# Mutating a minibinder against dephospho-CoA kinase

The target was dephospho-CoA kinase from an unclassified Candidatus Omnitrophota bacterium.

Target sequence, possibly a single domain: MVVIGVTGGVGTGKSTVAKMFAQLGAVVLDADALAHEAMEPKRLAWRQIVKLFGLGILNDDQSINRRALAARVFYDEGRRKQLEAILHPQVLRVIKQRVARLRRSRRTQAVVLDVPLLVEVGAHTWVDALVVVTAPPEVQRERLARAYGWTPEEIDARIAAQWDLAAKVALADFVVDNSRRVDATRRQVKDIWNQRVRRHRSKPSSTSRPSKS

Starting binder: MSDDEEYFDKLFKIAYEYAKTGGKDIEKLKEELREVLRESGMSKEEFLLKFVWAAFLASTIYQDMNPDSGDLSPSEDVQLMAAILKKVLKEEE

In silico complex, binder last:
């Protein structure tokens, strides 16, 4: 099983690329979705949060009342670090446990870690291949203007703030240019799949493929 | 409160107020981050990681309190804030 990390900048279309890997058969792990899942009833983080804040932060269906929890955490300085200490390890642990379970099942060819903060938290060291999704600033600007009610000045400031995308590209095993039509992006994703996932699955380790690449 | 908890709370509040502006006051964010960086004496790597987690909590809390505010996901908000911090860290060399 191949673990692919997918990251990029805001406005580059990272989630589109992750969906294309899913269409080829990858299981996509979304970090924001996993953070919410960790707070579901009966999960370890849910039990620790209820122990810390009491039953008063629960809705009738036993889900955490997010607004009530947020209010308690916002006004209590000691509680912020305590909640972070519960949630931070759970997100990373859940990702690692999911990857390990999928690897043991031997039914999954690839896992995609769809994590905007992948490099910042050092999780890119866990992956077999790092994919960085790029787009030129003018394409990023057009997409952000279409998606959000930001002024041109606000969009430009955010694009300029993402100056570190070049540093992420320097770390990448693959760069996906998402500036053109969807078909062009899909071909790049398919090429990555064929190189790392199909070759990994369909060929013995003794193949003529250069092991030093 | 330990120094570690104190700086975590400072970084949380900085990120929360930035999220509350809709990510509009980049220069204020830079100024406040410079101040905490100098005051704390943390290494750049430690400061970045602490900020990332404080900002992730702050953005999550803000969006949970303001569900109609959701332009970017919490991790996307923090990606932008982290990029701004990385620029501050480079300038402080």

All structures and binding effects described here were predicted by computation, and none was measured.

## Step 1: I61F and L72F

Together, I61F and L72F underperformed the starting design, the first baseline, in silico. Binder I61, in helix 3, had rested against target A70 and V73, and loop residue L72 against target Y148 and W150. The variant could not be placed reliably, so its contacts were unknown. Either ring may have been too bulky for its site.

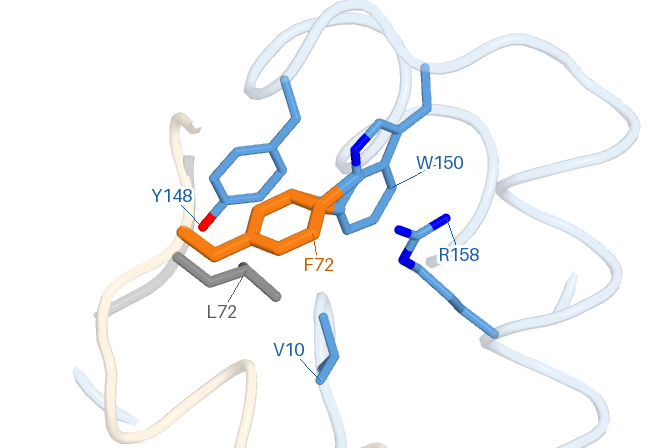
L72F near target V10, Y148, W150 and R158, with the old side chain gray, the new one orange and target residues blue. Each close-up shows one of several predicted models, with close polar atoms joined by dashes; the description keeps to bonds found in a majority of the models.

## Step 2: K86R

K86R was predicted to be tolerated, without advantage, and was not kept. In binder helix 4, K86 had formed salt bridges with target E120 and D164 and touched W163. Arginine preserved the bridges while losing the W163 contact and an unfavorable approach to target K168. Either positive side chain apparently suited this acidic patch.

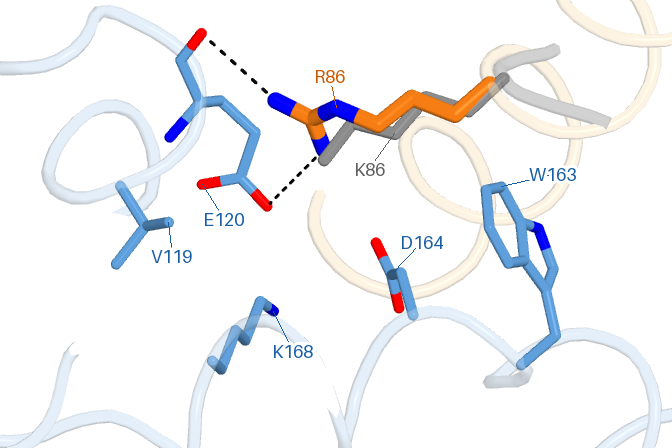
K86R with target E120, W163, D164 and K168.

## Step 3: V78I

V78I underperformed the baseline in silico and was dropped. Binder V78, in helix 4, had made a hydrophobic contact with target L117. Isoleucine adds just one carbon, yet no dependable binding mode emerged, hinting at little spare room.

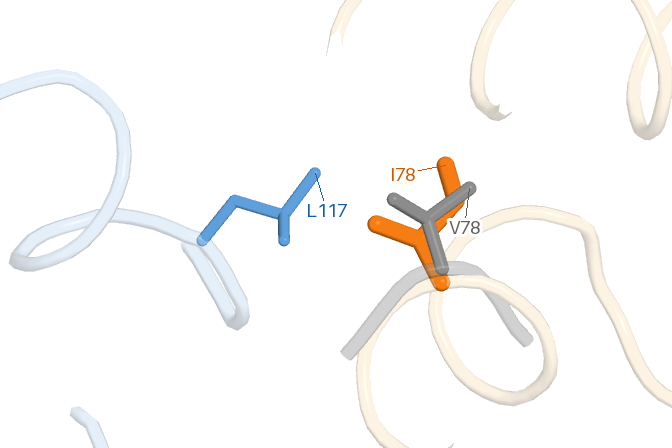
V78I beside target L117, with the variant superimposed on the earlier design's pose.

## Step 4: F12V and A82L

The combination of F12V and A82L was predicted to be severely damaging and was discarded. Binder F12, in helix 1, had lain against target R80, while A82 in helix 4 only grazed target E120. The variant's placement was uncertain. Losing an aromatic face against arginine or crowding helix 4 could each have been responsible.

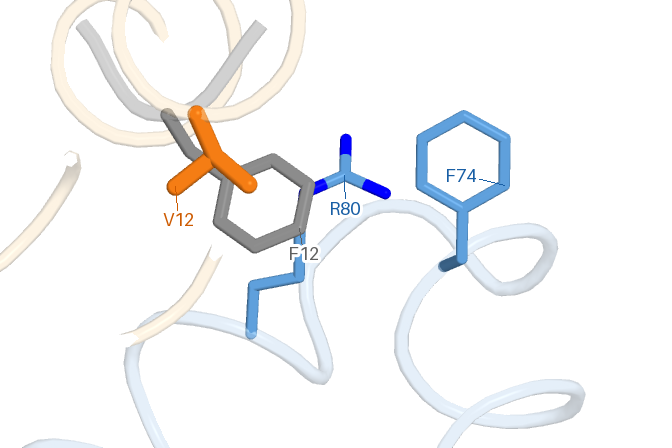
F12V with target F74 and R80.

## Step 5: Y16W and K87L

The baseline outperformed the variant carrying Y16W and K87L in silico. In binder helix 1, tryptophan kept the tyrosine's contact with target F74. In helix 4, leucine kept the lysine's contact with target W163 and added A161. New hydrogen bonds reached target W150 and R158, but binder D4 lost its salt bridge to target K81, and binder F8 left R80 and K81. That loosening of helix 1 may have outweighed the gains.

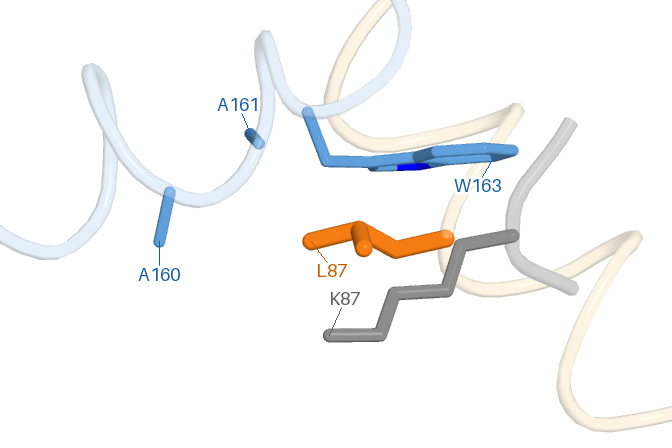
K87L near target A160, A161 and W163.

## Step 6: D71K

D71K made no appreciable difference in silico and was not adopted. Binder D71, in the loop before helix 4, had hydrogen-bonded to target W150 and, through its backbone, to Y148. Lysine lay against both rings without those bonds. Since even a charge reversal was tolerated, the bonds probably contributed little.

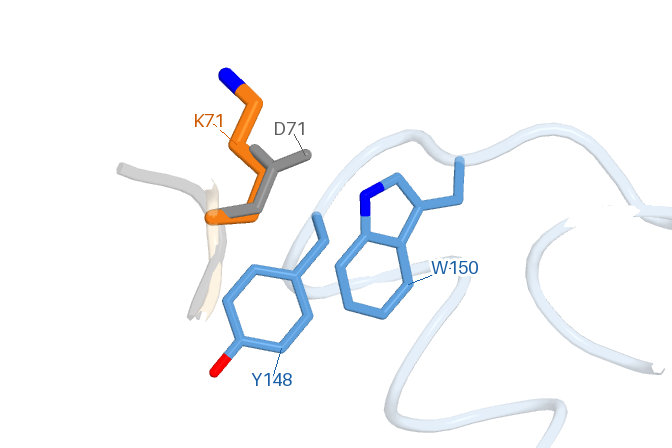
D71K beside target Y148 and W150.

## Step 7: V78L

V78L was predicted to be damaging, leaving the baseline unchanged. As with isoleucine, the model gave no trustworthy arrangement to replace binder V78's contact with target L117. Both larger side chains had now fared worse despite their different branching, suggesting that size was the constraint.

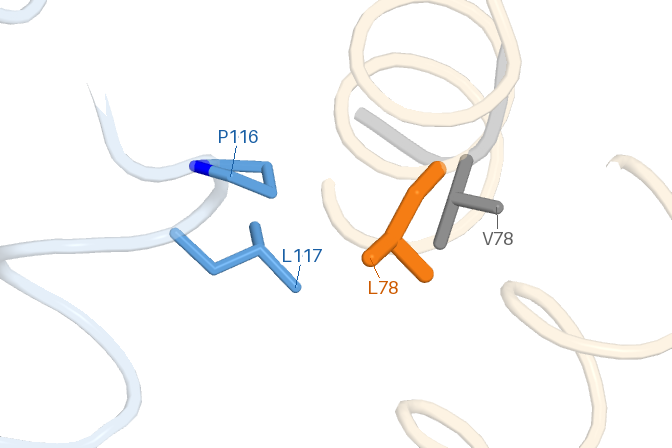
V78L near target P116 and L117.

## Step 8: D9N and K24R

With D9N and K24R, the design outperformed the baseline in silico, and both mutations were carried forward. Binder D9, in helix 1, had formed a salt bridge with target R80 but also sat close to the negative E77. Neutral asparagine removed that repulsion and hydrogen-bonded to R80 and the backbone of E77. In the binder's loop, R24 retained the lysine's salt bridge to target E154. The contacts made D9N the likelier contributor, though it was not tested alone.

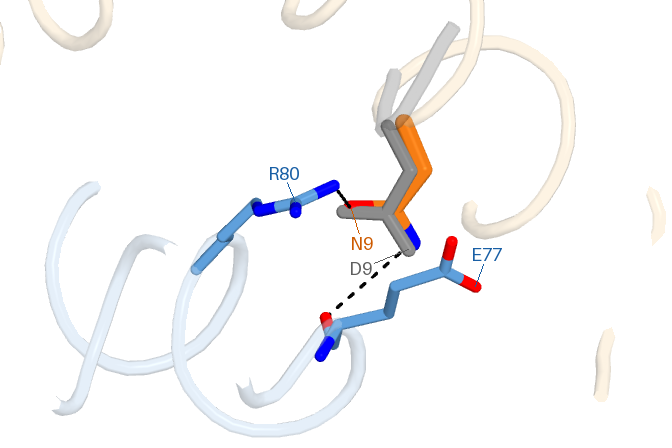
D9N with target E77 and R80.

## Step 9: L57E and I61Y

L57E and I61Y, both in binder helix 3, together underperformed in silico and were set aside. L57 had touched target R80 and L83, and I61 had touched A70 and V73. In the variant the binder shifted, bringing E57 against target H88 and Y61 against R80, L83 and E84. Binder D4 and F8 also lost their hold on target K81. A charge and a large polar ring probably fitted poorly where aliphatic side chains had sat.

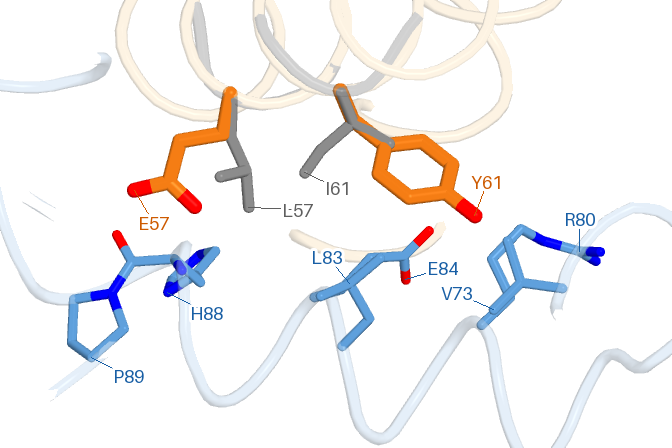
L57E and I61Y near target V73, R80, L83, E84 and H88, with the old binder superimposed on the new pose.

## Step 10: Q79E and A82V

Q79E and A82V, in binder helix 4, were predicted to be jointly tolerated but brought no gain and were not kept. Position 79 traded a hydrogen bond to the backbone of target G8 for a salt bridge with target K14, staying against P116. Valine reached target L117, where alanine had only brushed E120. These exchanges may have roughly cancelled.

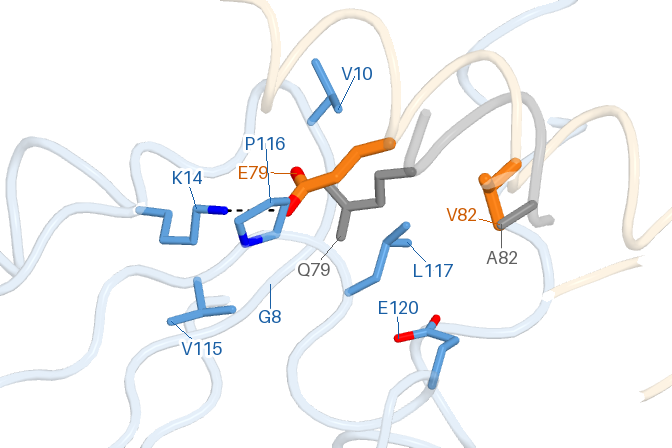
Q79E and A82V with target G8, K14, P116, L117 and E120.

## Step 11: G23F and W53R

The pairing of G23F and W53R was predicted to be advantageous and became the baseline. Binder G23, in a loop, had scarcely reached target R158, whereas phenylalanine lay against it. In helix 3, W53 had touched target E84, H88 and V121 and hydrogen-bonded to H88. Arginine gave up V121 and that bond but formed a salt bridge with E84. The added ring contact, the charge pairing or both could explain the gain.

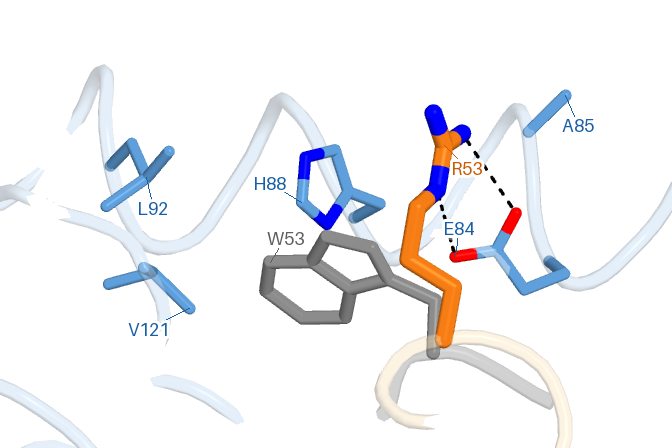
W53R with target E84, H88 and V121.

## Step 12: Y16F and D71L

Y16F with D71L performed about as well as the baseline in silico, and neither was retained. Binder F16 met target F74 as tyrosine had, suggesting that the hydroxyl was dispensable. Binder D71 by now only skimmed target Y148 and W150, and leucine was similarly peripheral.

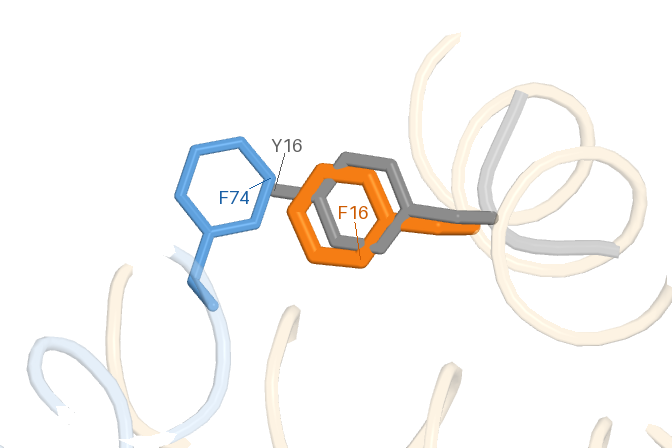
Y16F beside target F74.

## Step 13: K86A

K86A underperformed in silico, so the lysine stayed. Alanine made no persistent target contact, forfeiting the salt bridges to E120 and D164. Nearby, binder A83 and K87 also lost their interactions with target W163. Given that arginine had been tolerated, this position seemed to need a long, positively charged side chain.

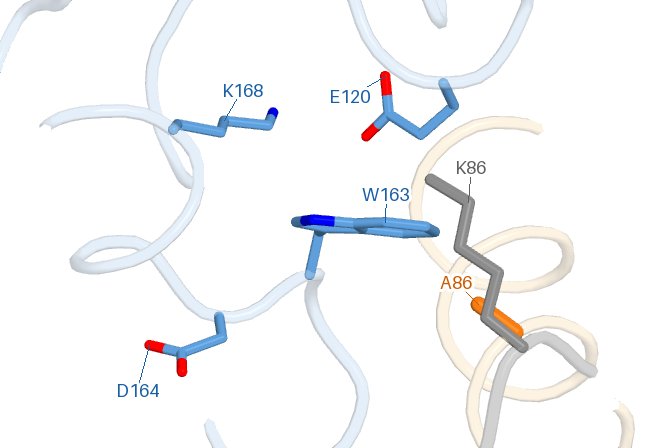
K86A with target E120, W163, D164 and K168.

## Step 14: F56R

On its own, F56R outperformed the baseline in silico and was carried forward. Binder F56, in helix 3, had been only marginally in contact with target D32, and arginine formed a salt bridge with it. The gain most plausibly came from giving that carboxylate a complementary charge in place of a loosely engaged ring.

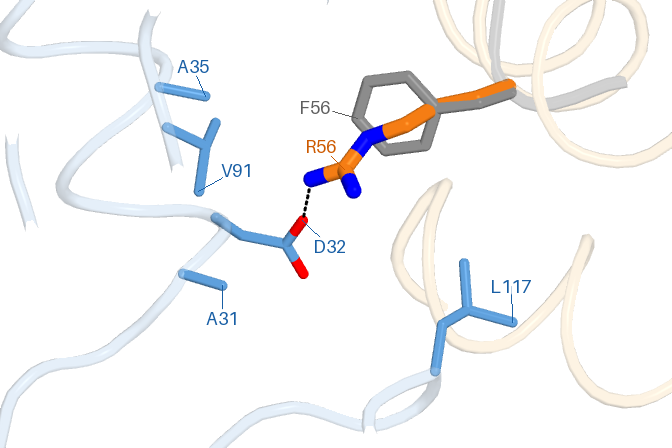
F56R near target A31, D32 and A35.

## Step 15: F12L and D64Y

Combining F12L with D64Y was predicted to be strongly damaging, and both were discarded. Binder L12 still touched target R80, but without an aromatic face. In helix 3, Y64 lay against target R66 and A70 but lacked the aspartate's salt bridge to R66, and neighboring binder M65 lost target F74. This loss and the large one in step 4 both involved replacing F12, which cast suspicion on that change without isolating it.

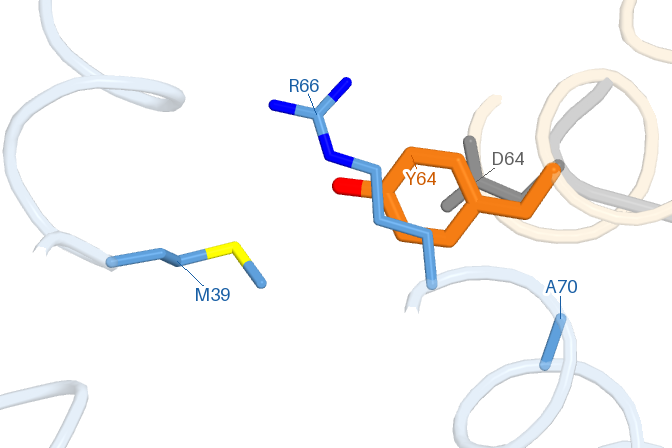
D64Y with target M39, R66 and A70.

## Step 16: D71E

In silico, D71E was neutral, and the baseline stood. Like aspartate, glutamate at this binder loop position hardly engaged target Y148 or W150. With lysine and leucine also tolerated, the position appeared largely indifferent to charge.

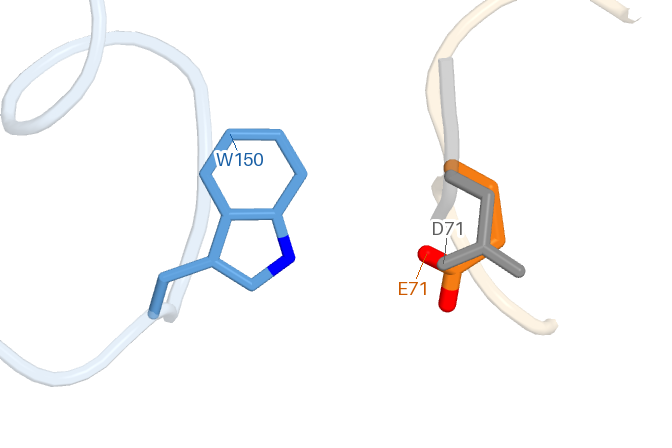
D71E near target W150.

## Step 17: R53H and S75D

R53H and S75D were together predicted to be damaging and were not adopted. Binder H53 still touched target E84 and H88 but lacked the salt bridge to E84. In helix 4, S75 had hydrogen-bonded to target D32, and aspartate put a like charge there instead. Binder R56 and S73 lost their bonds to D32 as well. Both mutations thus plausibly weakened the pairing with target carboxylates.

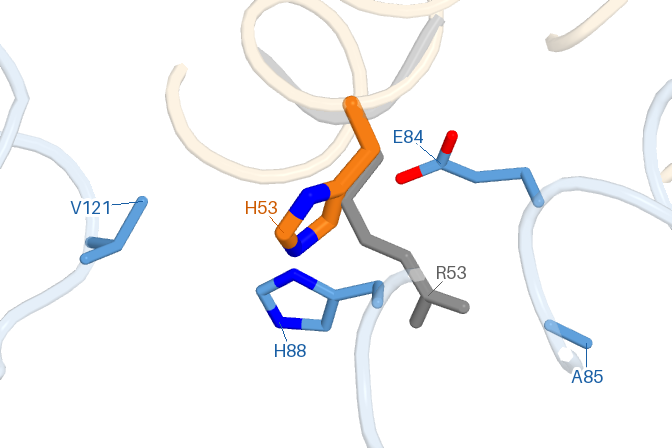
R53H with target E84, H88 and V121.

## Step 18: A83F

A83F underperformed in silico and was left out. Binder A83, in helix 4, had made a backbone hydrogen bond to target W163. Phenylalanine touched target A161, Q162, D164 and K168, but that bond disappeared, as did the salt bridge from binder K86 to D164. The ring probably gained its contacts by displacing more useful polar ones.

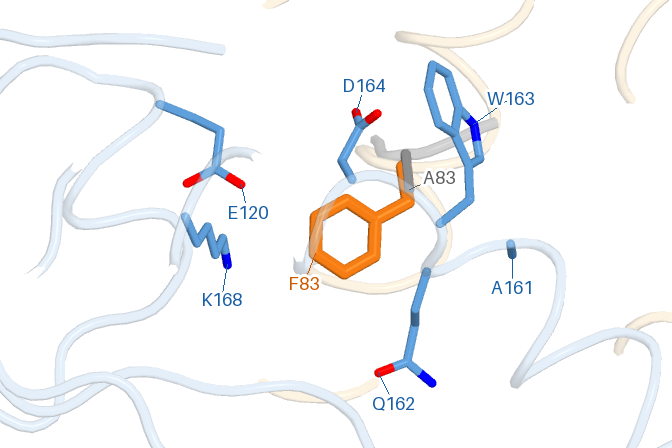
A83F among target A161, Q162, W163, D164 and K168.

## The resulting design

The best design was the baseline from step 14, carrying D9N, G23F, K24R, W53R and F56R. It outperformed the starting binder in silico by a wide margin, and its interface was modelled with confidence.

Final binder: MSDDEEYFNKLFKIAYEYAKTGFRDIEKLKEELREVLRESGMSKEEFLLKFVRAARLASTIYQDMNPDSGDLSPSEDVQLMAAILKKVLKEEE

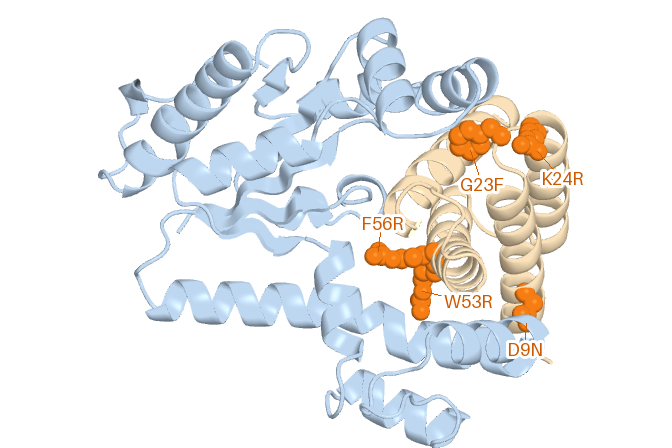
The whole final complex, with the target pale blue, the binder pale orange and side chains that differ from the start as orange spheres.

## What this target wants from a binder

The predictions favored long, positive side chains facing the target's carboxylates. The clearest cases were arginine at binder position 56 against target D32, and lysine or arginine at 86 against E120 and D164. With support only from paired mutations, they also favored binder R53 against target E84, a neutral N9 between target E77 and R80, and binder D64 against target R66.

The modelled nonpolar contacts came from aromatic binder residues F8 and F12 on target R80, Y16 on F74 and F23 on R158, along with aliphatic L57, I61 and M65 on the target's helical surface and L72 on Y148 and W150. Binder helix 4 favored compact residues: V78 beside target L117, A83 beside W163 and probably S75 beside D32. Position 71 accepted varied chemistry without benefit.

The predictions argued against enlarging binder positions 78 or 83 and against removing the charge at 86. More tentatively, they disfavored shrinking F12, placing a ring at 61 or putting an acid next to target D32. Extra contacts were not predicted to pay when they came at the cost of established salt bridges.